Student: The site on this target, bacterial thioredoxin, features a tryptophan right beside a catalytic cysteine.

The target sequence is: MGANVVEINDTNFQAEVISSDQPVLVDFWAPWCGPCRKIAPMIDELASENVGKAKVGKVNVDDSQSSAMQYGIEAIPTLIIFHKGQPVQRFQGIPNKARVQEALDAAKA

The starting design, an 80-residue minibinder, is: SREVEESLRYLRRFIRFFENAKTNEDREFVLILIRLLIQDLADAMPFAEDPEEYERVLRYMRRELRRLEREARRLARLSQ

Predicted starting complex, target first:
């Protein structure tokens, strides 16, 4: 997990995601998930490139089942962008980095 | 192999989650996790040194999934 990526779980989801004053990109993942590991470098890049403008975090669905259930996670990886505590965009599978950045930029508005 | 052993450890953990779950909704989410775990191991099988080991483990994991699916349906009927 990169230095700019926030570890999010059921105990801090409210504070880190819902109450954030910045847009939050959340990567729902698991350690045993091959495709999740493949996108990890892209997640790290998005985090470093958006410092001060957006928060990027990861939720391990094995350990944070309530959060994953609440947002209807049925496939991993799934990325959700939150703005003002509400999900505003969702990507399932291996997304295009530019598309994710565009959605983050749109959420800042 | 290490990957197979790790997958079996996660499966045993998920079976415990299923058995300790208090709602039908929680049980259904654990089944989703098990399906995802199985799919992930199946996708890795073509790249394994010993695909027959993967096939044996996948057969076991799928059998356990079907057992839990039957149990989930039984419990869902009892809650109606």
């Amino acid at each position: 997990m990169g230095a700019n990526v926030v570890e999010i779980n059921d105990t801090n989801f409210q504070a880190e995601v819902i109450s954030s004053d910045q847009p939050v990109l959340v990567d729902f993942w698991a350690p045993w998930c091959g495709p999740c590991r493949k996108i990890a470098p892209m997640i790290d890049e998005l985090a470093s490139e958006n410092v001060g403008k957006a928060k990027v975090g990861k939720v391990n669905v094995d350990d944070s089942q309530s959060s994953a259930m609440q947002y209807g996670i049925e496939a991993i990886p799934t990325l959700i962008i939150f703005h003002k505590g509400q999900p505003v965009q969702r990507f399932q599978g291996i997304p295009n980095k530019a598309r994710v950045q565009e959605a983050l930029d749109a959420a800042k508005a | 192999s290490r990957e197979v052993e790790e997958s079996l450890r996660y499966l045993r953990r998920f079976i415990r989650f299923f058995e300790n779950a208090k709602t039908n909704e929680d049980r259904e989410f654990v089944l989703i996790l098990i399906r995802l775990l199985i799919q992930d191991l199946a996708d890795a099988m073509p790249f394994a040194e010993d695909p027959e080991e993967y096939e044996r483990v996948l057969r076991y994991m799928r059998r356990e999934l079907r057992r839990l699916e039957r149990e989930a349906r039984r419990l869902a009927r009892l809650s109606q």

How does the binder meet that tryptophan?

Tutor: All structures and binding outcomes here are computed predictions, not experimental measurements. The tryptophan is the target's Trp32, and around it sit the binder's Tyr10 and Phe14 from helix 1, and Leu36, Leu37 and Asp40 from helix 2. Earlier in helix 2, Phe29 lies against the target's Gln65, Ala68 and Met69. The binder's Arg13 forms a salt bridge with the target's Asp63.

Student: What happens when the binder's leucine 36 goes to valine?

Tutor: That is predicted to be very damaging. Leu36 rests against the target's Trp32 and Ala75, whereas the valine variant has no reliable placement. Valine is shorter and less suited to a helix, so it may fail to fill that space. The starting sequence remains the working design.

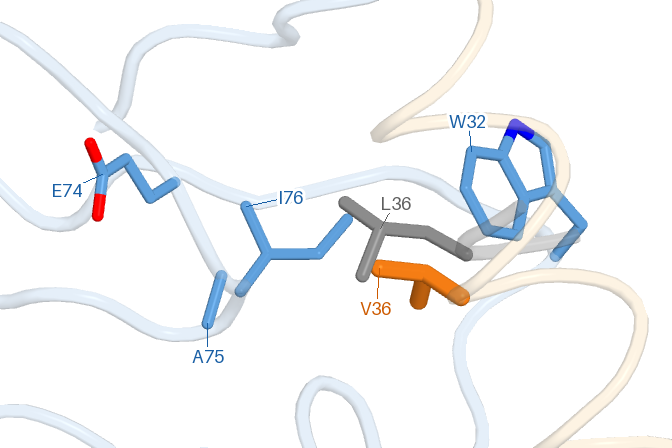
Leucine 36 to valine, with the old side chain gray, the new one orange, and target residues Trp32, Glu74, Ala75 and Ile76 blue. The close-ups each come from a single predicted structure, whose polar contacts are dashed; the text follows the consensus of the predictions, so the two can differ.

Student: And valine 30 to isoleucine, in helix 2?

Tutor: This step is predicted to be strongly advantageous, and it becomes the working design. Either side chain only grazes the target's Gln65, although the binder's Tyr10 gains contact with the target's Pro31. The local contacts don't explain so large a gain; perhaps isoleucine steadies the binder's own fold.

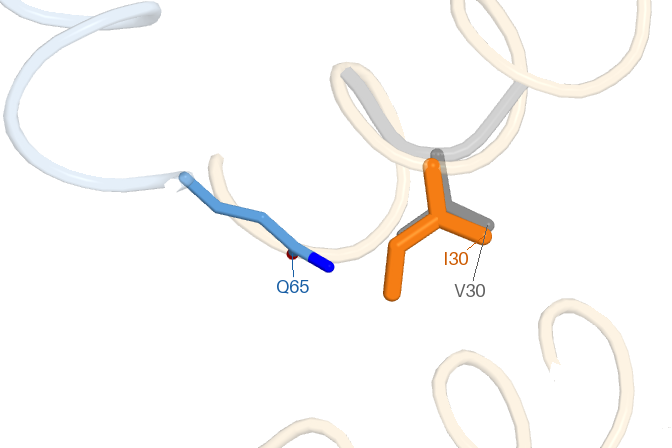
Valine 30 to isoleucine, shown with the target's Gln65.

Student: What about glutamate 25 to aspartate together with phenylalanine 29 to tryptophan?

Tutor: The pair is predicted to be severely damaging. Position 25 trades a faint contact with the target's Met69 for one with Gln65. Trp29 keeps Gln65 and Met69 but loses Ala68, and helix 1 gives up contacts, including the Arg13 salt bridge. The larger ring may fit poorly, but the two effects can't be separated.

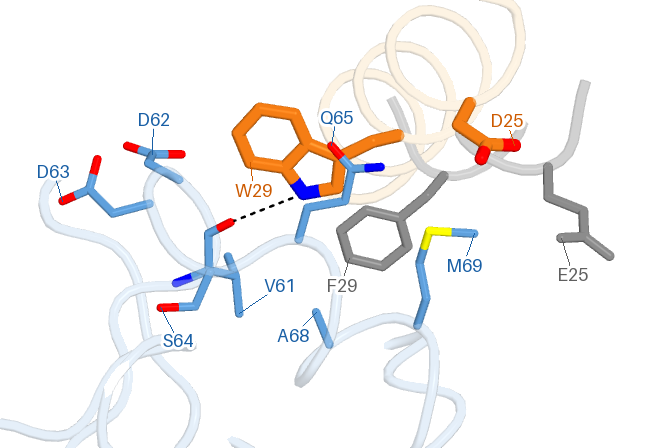
Phenylalanine 29 to tryptophan and glutamate 25 to aspartate, with target residues including Gln65, Ala68 and Met69.

Student: How does leucine 37 to tryptophan fare?

Tutor: Heavy damage is predicted. Leu37 touches the target's Trp32, and with the substitution no dependable complex emerges. There is probably too little room for another bulky ring there.

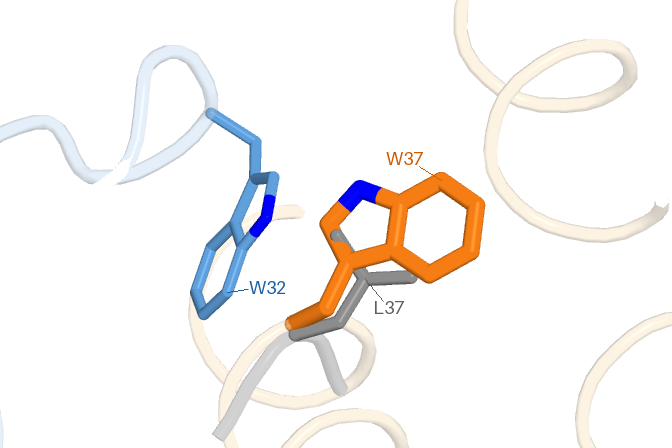
Leucine 37 to tryptophan, beside the target's Trp32.

Student: Suppose we change phenylalanine 29 to isoleucine.

Tutor: That too is predicted to be very damaging. Phenylalanine spans the target's Gln65, Ala68 and Met69, while the isoleucine variant cannot be placed with any certainty. Being hydrophobic seems insufficient, and the reach and flat face of the ring may matter.

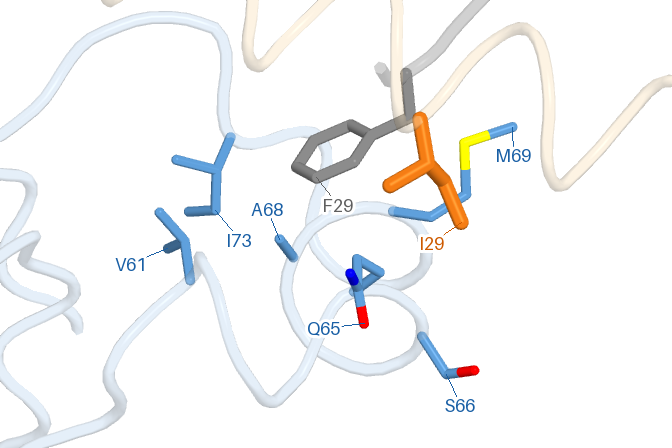
Phenylalanine 29 to isoleucine, with target residues including Gln65, Ala68 and Met69.

Student: What does serine 7 to histidine do, in helix 1?

Tutor: It is predicted to be advantageous, so His7 joins Ile30 in the working design. Serine makes no lasting contact with the target, and histidine just brushes Trp32. The longer side chain may help cover that ring, though so light a touch is thin evidence.

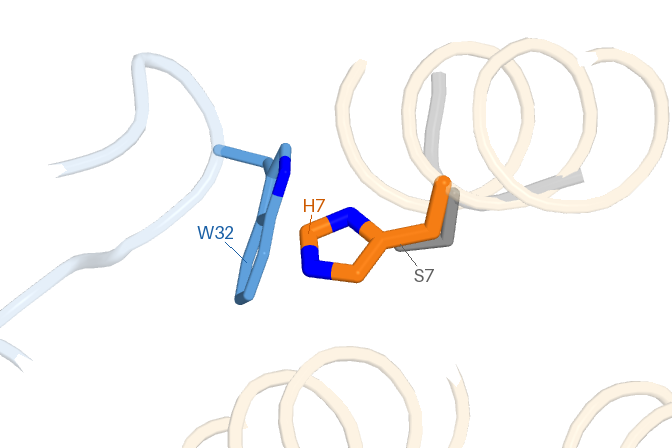
Serine 7 to histidine, shown with the target's Trp32.

Student: And glutamate 6 to lysine with aspartate 40 to arginine?

Tutor: Together they are predicted to be highly damaging, leaving no trustworthy bound arrangement. Glu6 has no regular target contact, but Asp40 lies against the target's Trp32 and Cys33 and hydrogen-bonds to the backbone of Gly34. A small carboxylate suits the exposed backbone amides at the start of a helix. Arginine is therefore the likelier culprit, although this step doesn't isolate it.

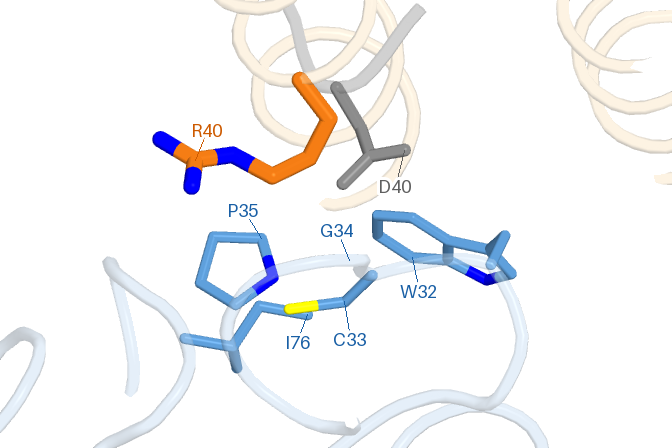
Aspartate 40 to arginine, with target residues including Trp32, Cys33 and Gly34.

Student: What about glutamate 6 to valine plus leucine 36 to arginine?

Tutor: The prediction is again very damaging, with no credible docking. In the working design, Leu36 nestles among the target's Trp32, Glu74 and Ala75, while Glu6 stays off the interface. Burying a charge at position 36 could be costly, but this pair alone cannot assign the blame.

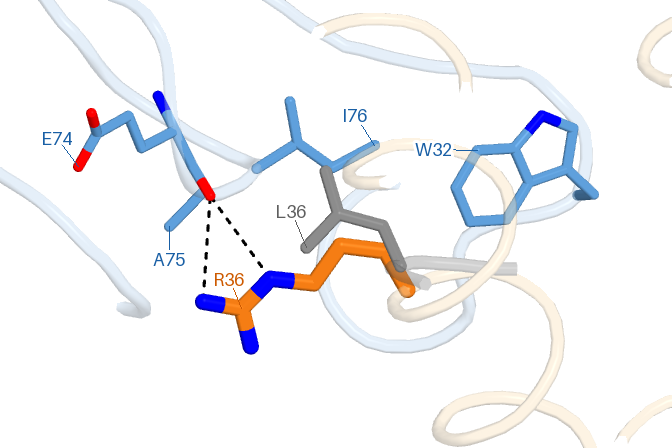
Leucine 36 to arginine, with the target's Trp32, Glu74, Ala75 and Ile76.

Student: How about tyrosine 10 to phenylalanine with isoleucine 32 to histidine?

Tutor: This step is predicted to be severely damaging. Phe10 keeps the target's Trp32 but loses Pro31. The binder's Ile32 leans on the target's Glu74, whereas histidine hydrogen-bonds to the backbone of Ile73. The binder shifts, losing its salt bridge to Asp63 and its contact with Ala68. The new hydrogen bond apparently doesn't compensate, whichever substitution drives the shift.

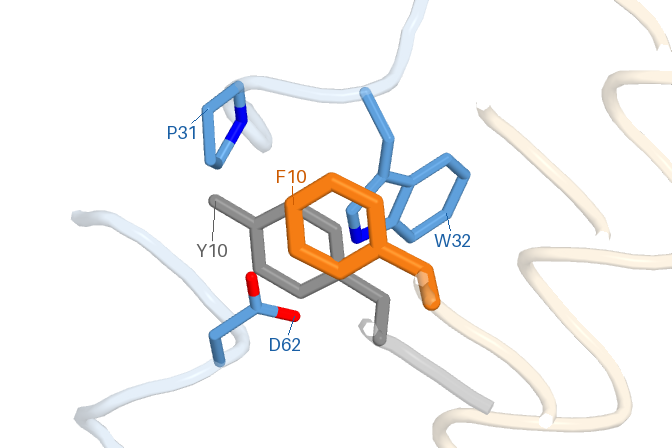
Tyrosine 10 to phenylalanine, with the target's Pro31, Trp32 and Asp62.

Student: And tyrosine 10 to leucine, by itself?

Tutor: It is predicted to be very damaging. Leucine still meets the target's Trp32 but not Pro31. The binder's Phe14 comes away from Trp32 and Asp62, and the Arg13 salt bridge breaks, although Leu36 picks up the target's Ile76. Tyrosine may help seat this whole stretch of helix 1.

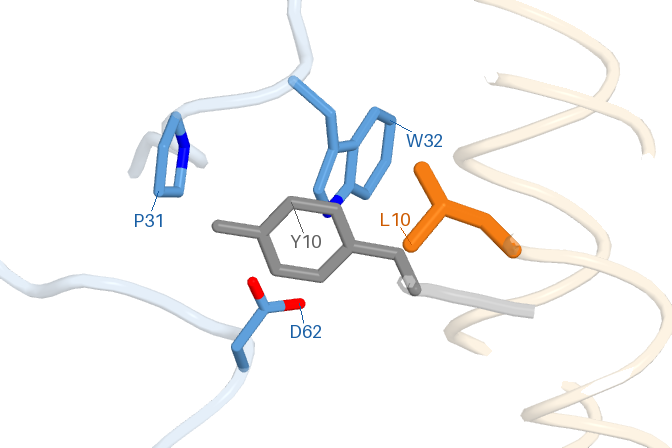
Tyrosine 10 to leucine, with the target's Pro31, Trp32 and Asp62.

Student: What follows from phenylalanine 14 to histidine?

Tutor: That is predicted to be tolerated, with essentially no change. Phenylalanine touches the target's Trp32 and Asp62; histidine gives up Trp32 but stays against Asp62 and hydrogen-bonds to it. The polar gain plausibly offsets the lost packing. The working design keeps Phe14.

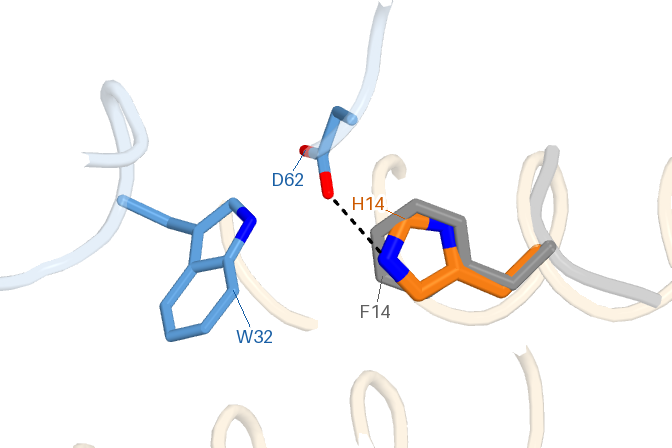
Phenylalanine 14 to histidine, with the target's Trp32 and Asp62.

Student: Then phenylalanine 14 to lysine, along with aspartate 40 to methionine?

Tutor: The combination is predicted to be damaging. Lys14 leaves the target's Trp32 and forms a salt bridge and a backbone hydrogen bond with Asp62, which also pairs with the binder's Arg13. Met40 still touches the target's Trp32 and Cys33 but loses the hydrogen bond to Gly34. That loss may outweigh the new charge pairs, though either substitution could be responsible.

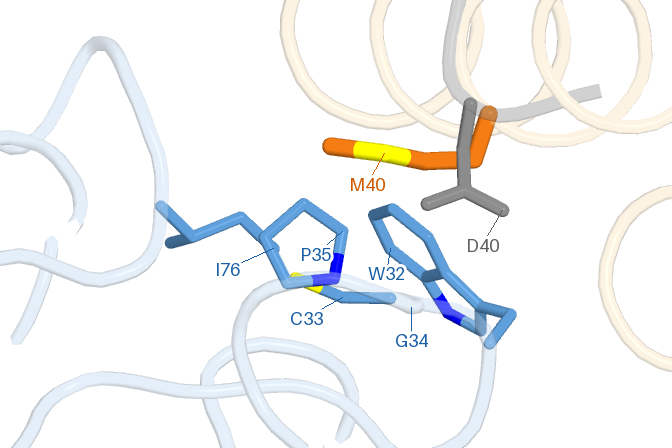
Aspartate 40 to methionine, with target residues including Trp32, Cys33 and Gly34.

Student: What does leucine 36 to arginine do alone?

Tutor: On its own it is predicted to be highly damaging. Leucine's contacts with the target's Trp32, Glu74 and Ala75 give way to no convincing complex, so the earlier substitution at position 6 isn't needed for the harm. Taken with valine at 36, this suggests a spot that needs both leucine's shape and its nonpolar character.

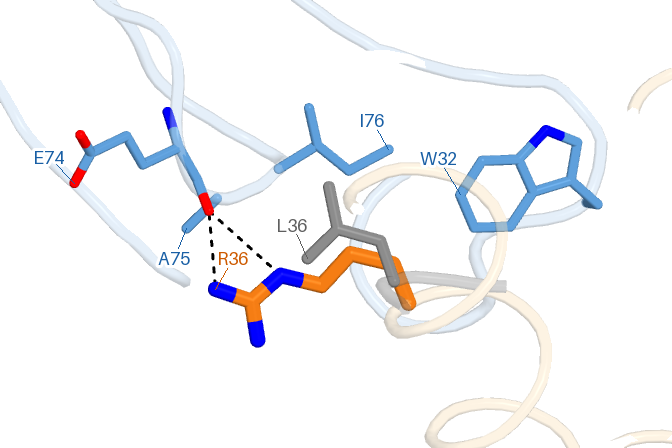
Leucine 36 to arginine, shown among the target's Trp32, Glu74, Ala75 and Ile76.

Student: And phenylalanine 29 to arginine?

Tutor: A damaging effect is predicted. Arginine keeps the target's Gln65 and hydrogen-bonds to Ser66, but leaves Ala68 and Met69. The binder moves, with helix 2 making new contacts to Met69, Asp62 and Val61 while Arg13 and Phe14 lose their partners. The gains along one helix seem to come at the other's expense.

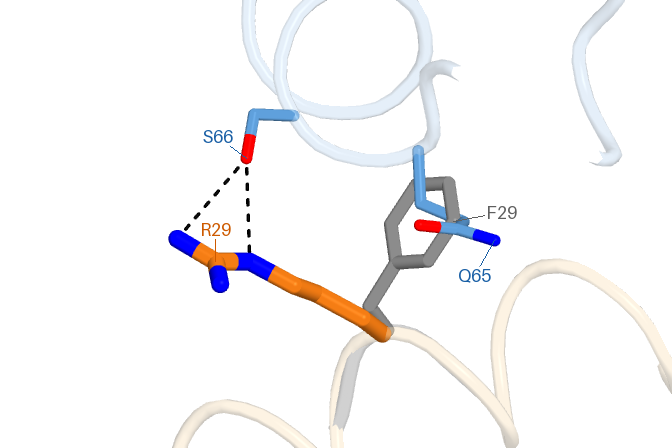
Phenylalanine 29 to arginine, with the old binder laid onto the new pose, beside the target's Gln65 and Ser66.

Student: What about phenylalanine 29 to asparagine?

Tutor: This one is predicted to be very damaging. Of the ring's target partners, asparagine retains only Gln65. Helix 2 gains contacts elsewhere with Met69 and Val61, but the binder's Arg13 and Phe14 again disengage. A small polar side chain probably cannot cover the nonpolar patch at Ala68 and Met69.

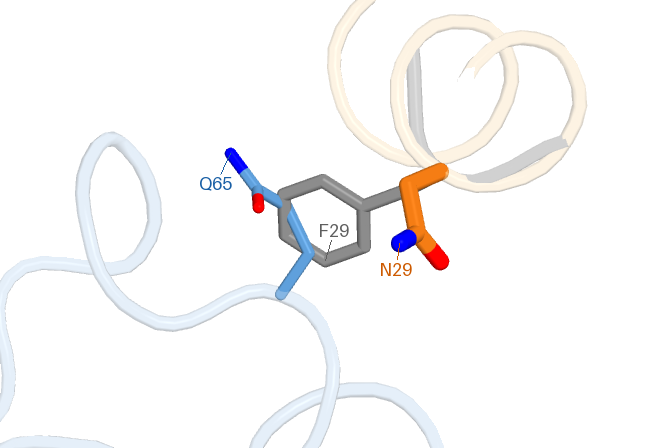
Phenylalanine 29 to asparagine, with the old binder laid onto the new pose, beside the target's Gln65.

Student: How do phenylalanine 14 to valine and leucine 33 to valine do together?

Tutor: They are predicted to be severely damaging. Val14 no longer holds the target's Trp32 or Asp62. Leu33 sits against the target's Val61 and Gln65, whereas Val33 only skims Val61 and Asp62. The salt bridge goes, as do the contacts of Phe29 with Ala68 and the binder's Ile32 with Glu74, though Leu36 gains Ile76. Shortening both side chains likely loosens the interface, in unknown shares.

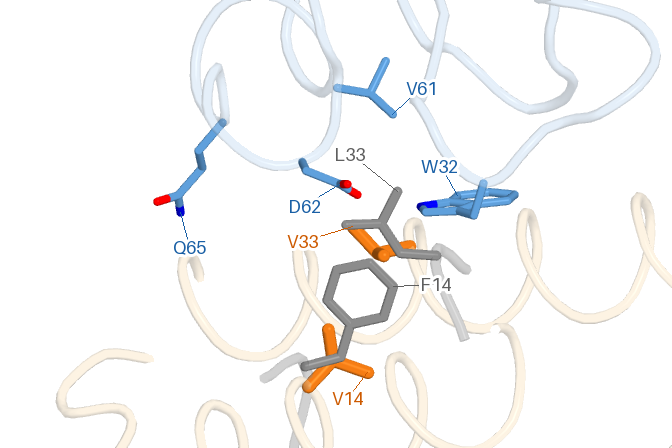
Leucine 33 to valine and phenylalanine 14 to valine, with the target's Trp32, Val61, Asp62 and Gln65.

Student: And aspartate 26 to glutamine with valine 57 to alanine?

Tutor: This step is predicted to be advantageous, and both substitutions enter the working design. Position 26, in helix 2, only grazes the target's Met69 before and after, and position 57, in helix 3, has no stable target contact either way. Leu33 even loses the target's Gln65. The contacts don't explain the gain, and neither substitution can take sole credit.

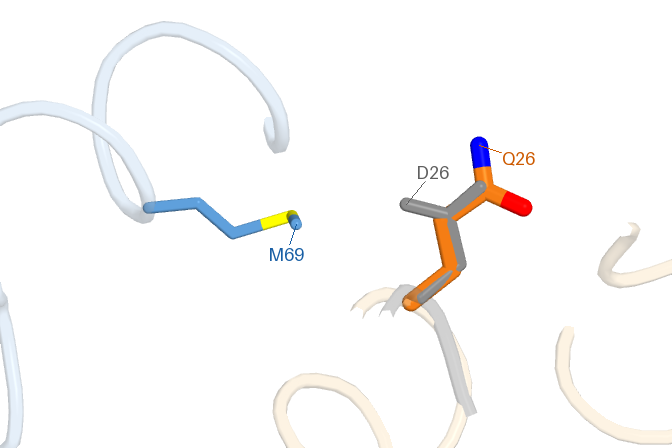
Aspartate 26 to glutamine, shown with the target's Met69.

Student: Which design comes out best overall?

Tutor: The one carrying His7, Gln26, Ile30 and Ala57. It is predicted to be far better than the start, and its interface is modelled with confidence.

Its sequence is: SREVEEHLRYLRRFIRFFENAKTNEQREFILILIRLLIQDLADAMPFAEDPEEYERALRYMRRELRRLEREARRLARLSQ

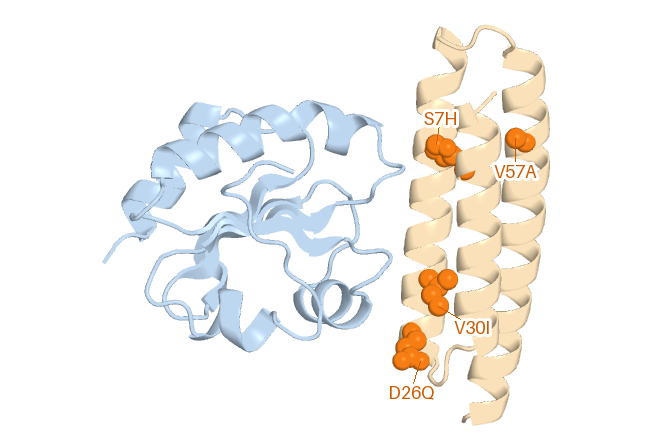
The whole final complex, with the target pale blue, the binder pale orange, and side chains that differ from the start as orange spheres.

Student: So what does this target want from a binder?

Tutor: The predictions favor a close-fitting collar around the target's Trp32: tyrosine at binder position 10, leucines at 36 and 37, and phenylalanine or histidine at 14. Aspartate at 40 adds a hydrogen bond to the target's backbone, though its replacements appear only in pairs. On the target's helix bearing Gln65, Ala68 and Met69, they favor phenylalanine at binder position 29. The binder's Ile32 and Leu33 supply nonpolar packing nearby, and Arg13 pairs with the target's Asp63.

They disfavor shortening or charging Leu36, enlarging Leu37, and replacing the rings at 10 and 29, even where new contacts appear. The favored substitutions lie at the rim of the interface or away from it, leaving its central side chains in place.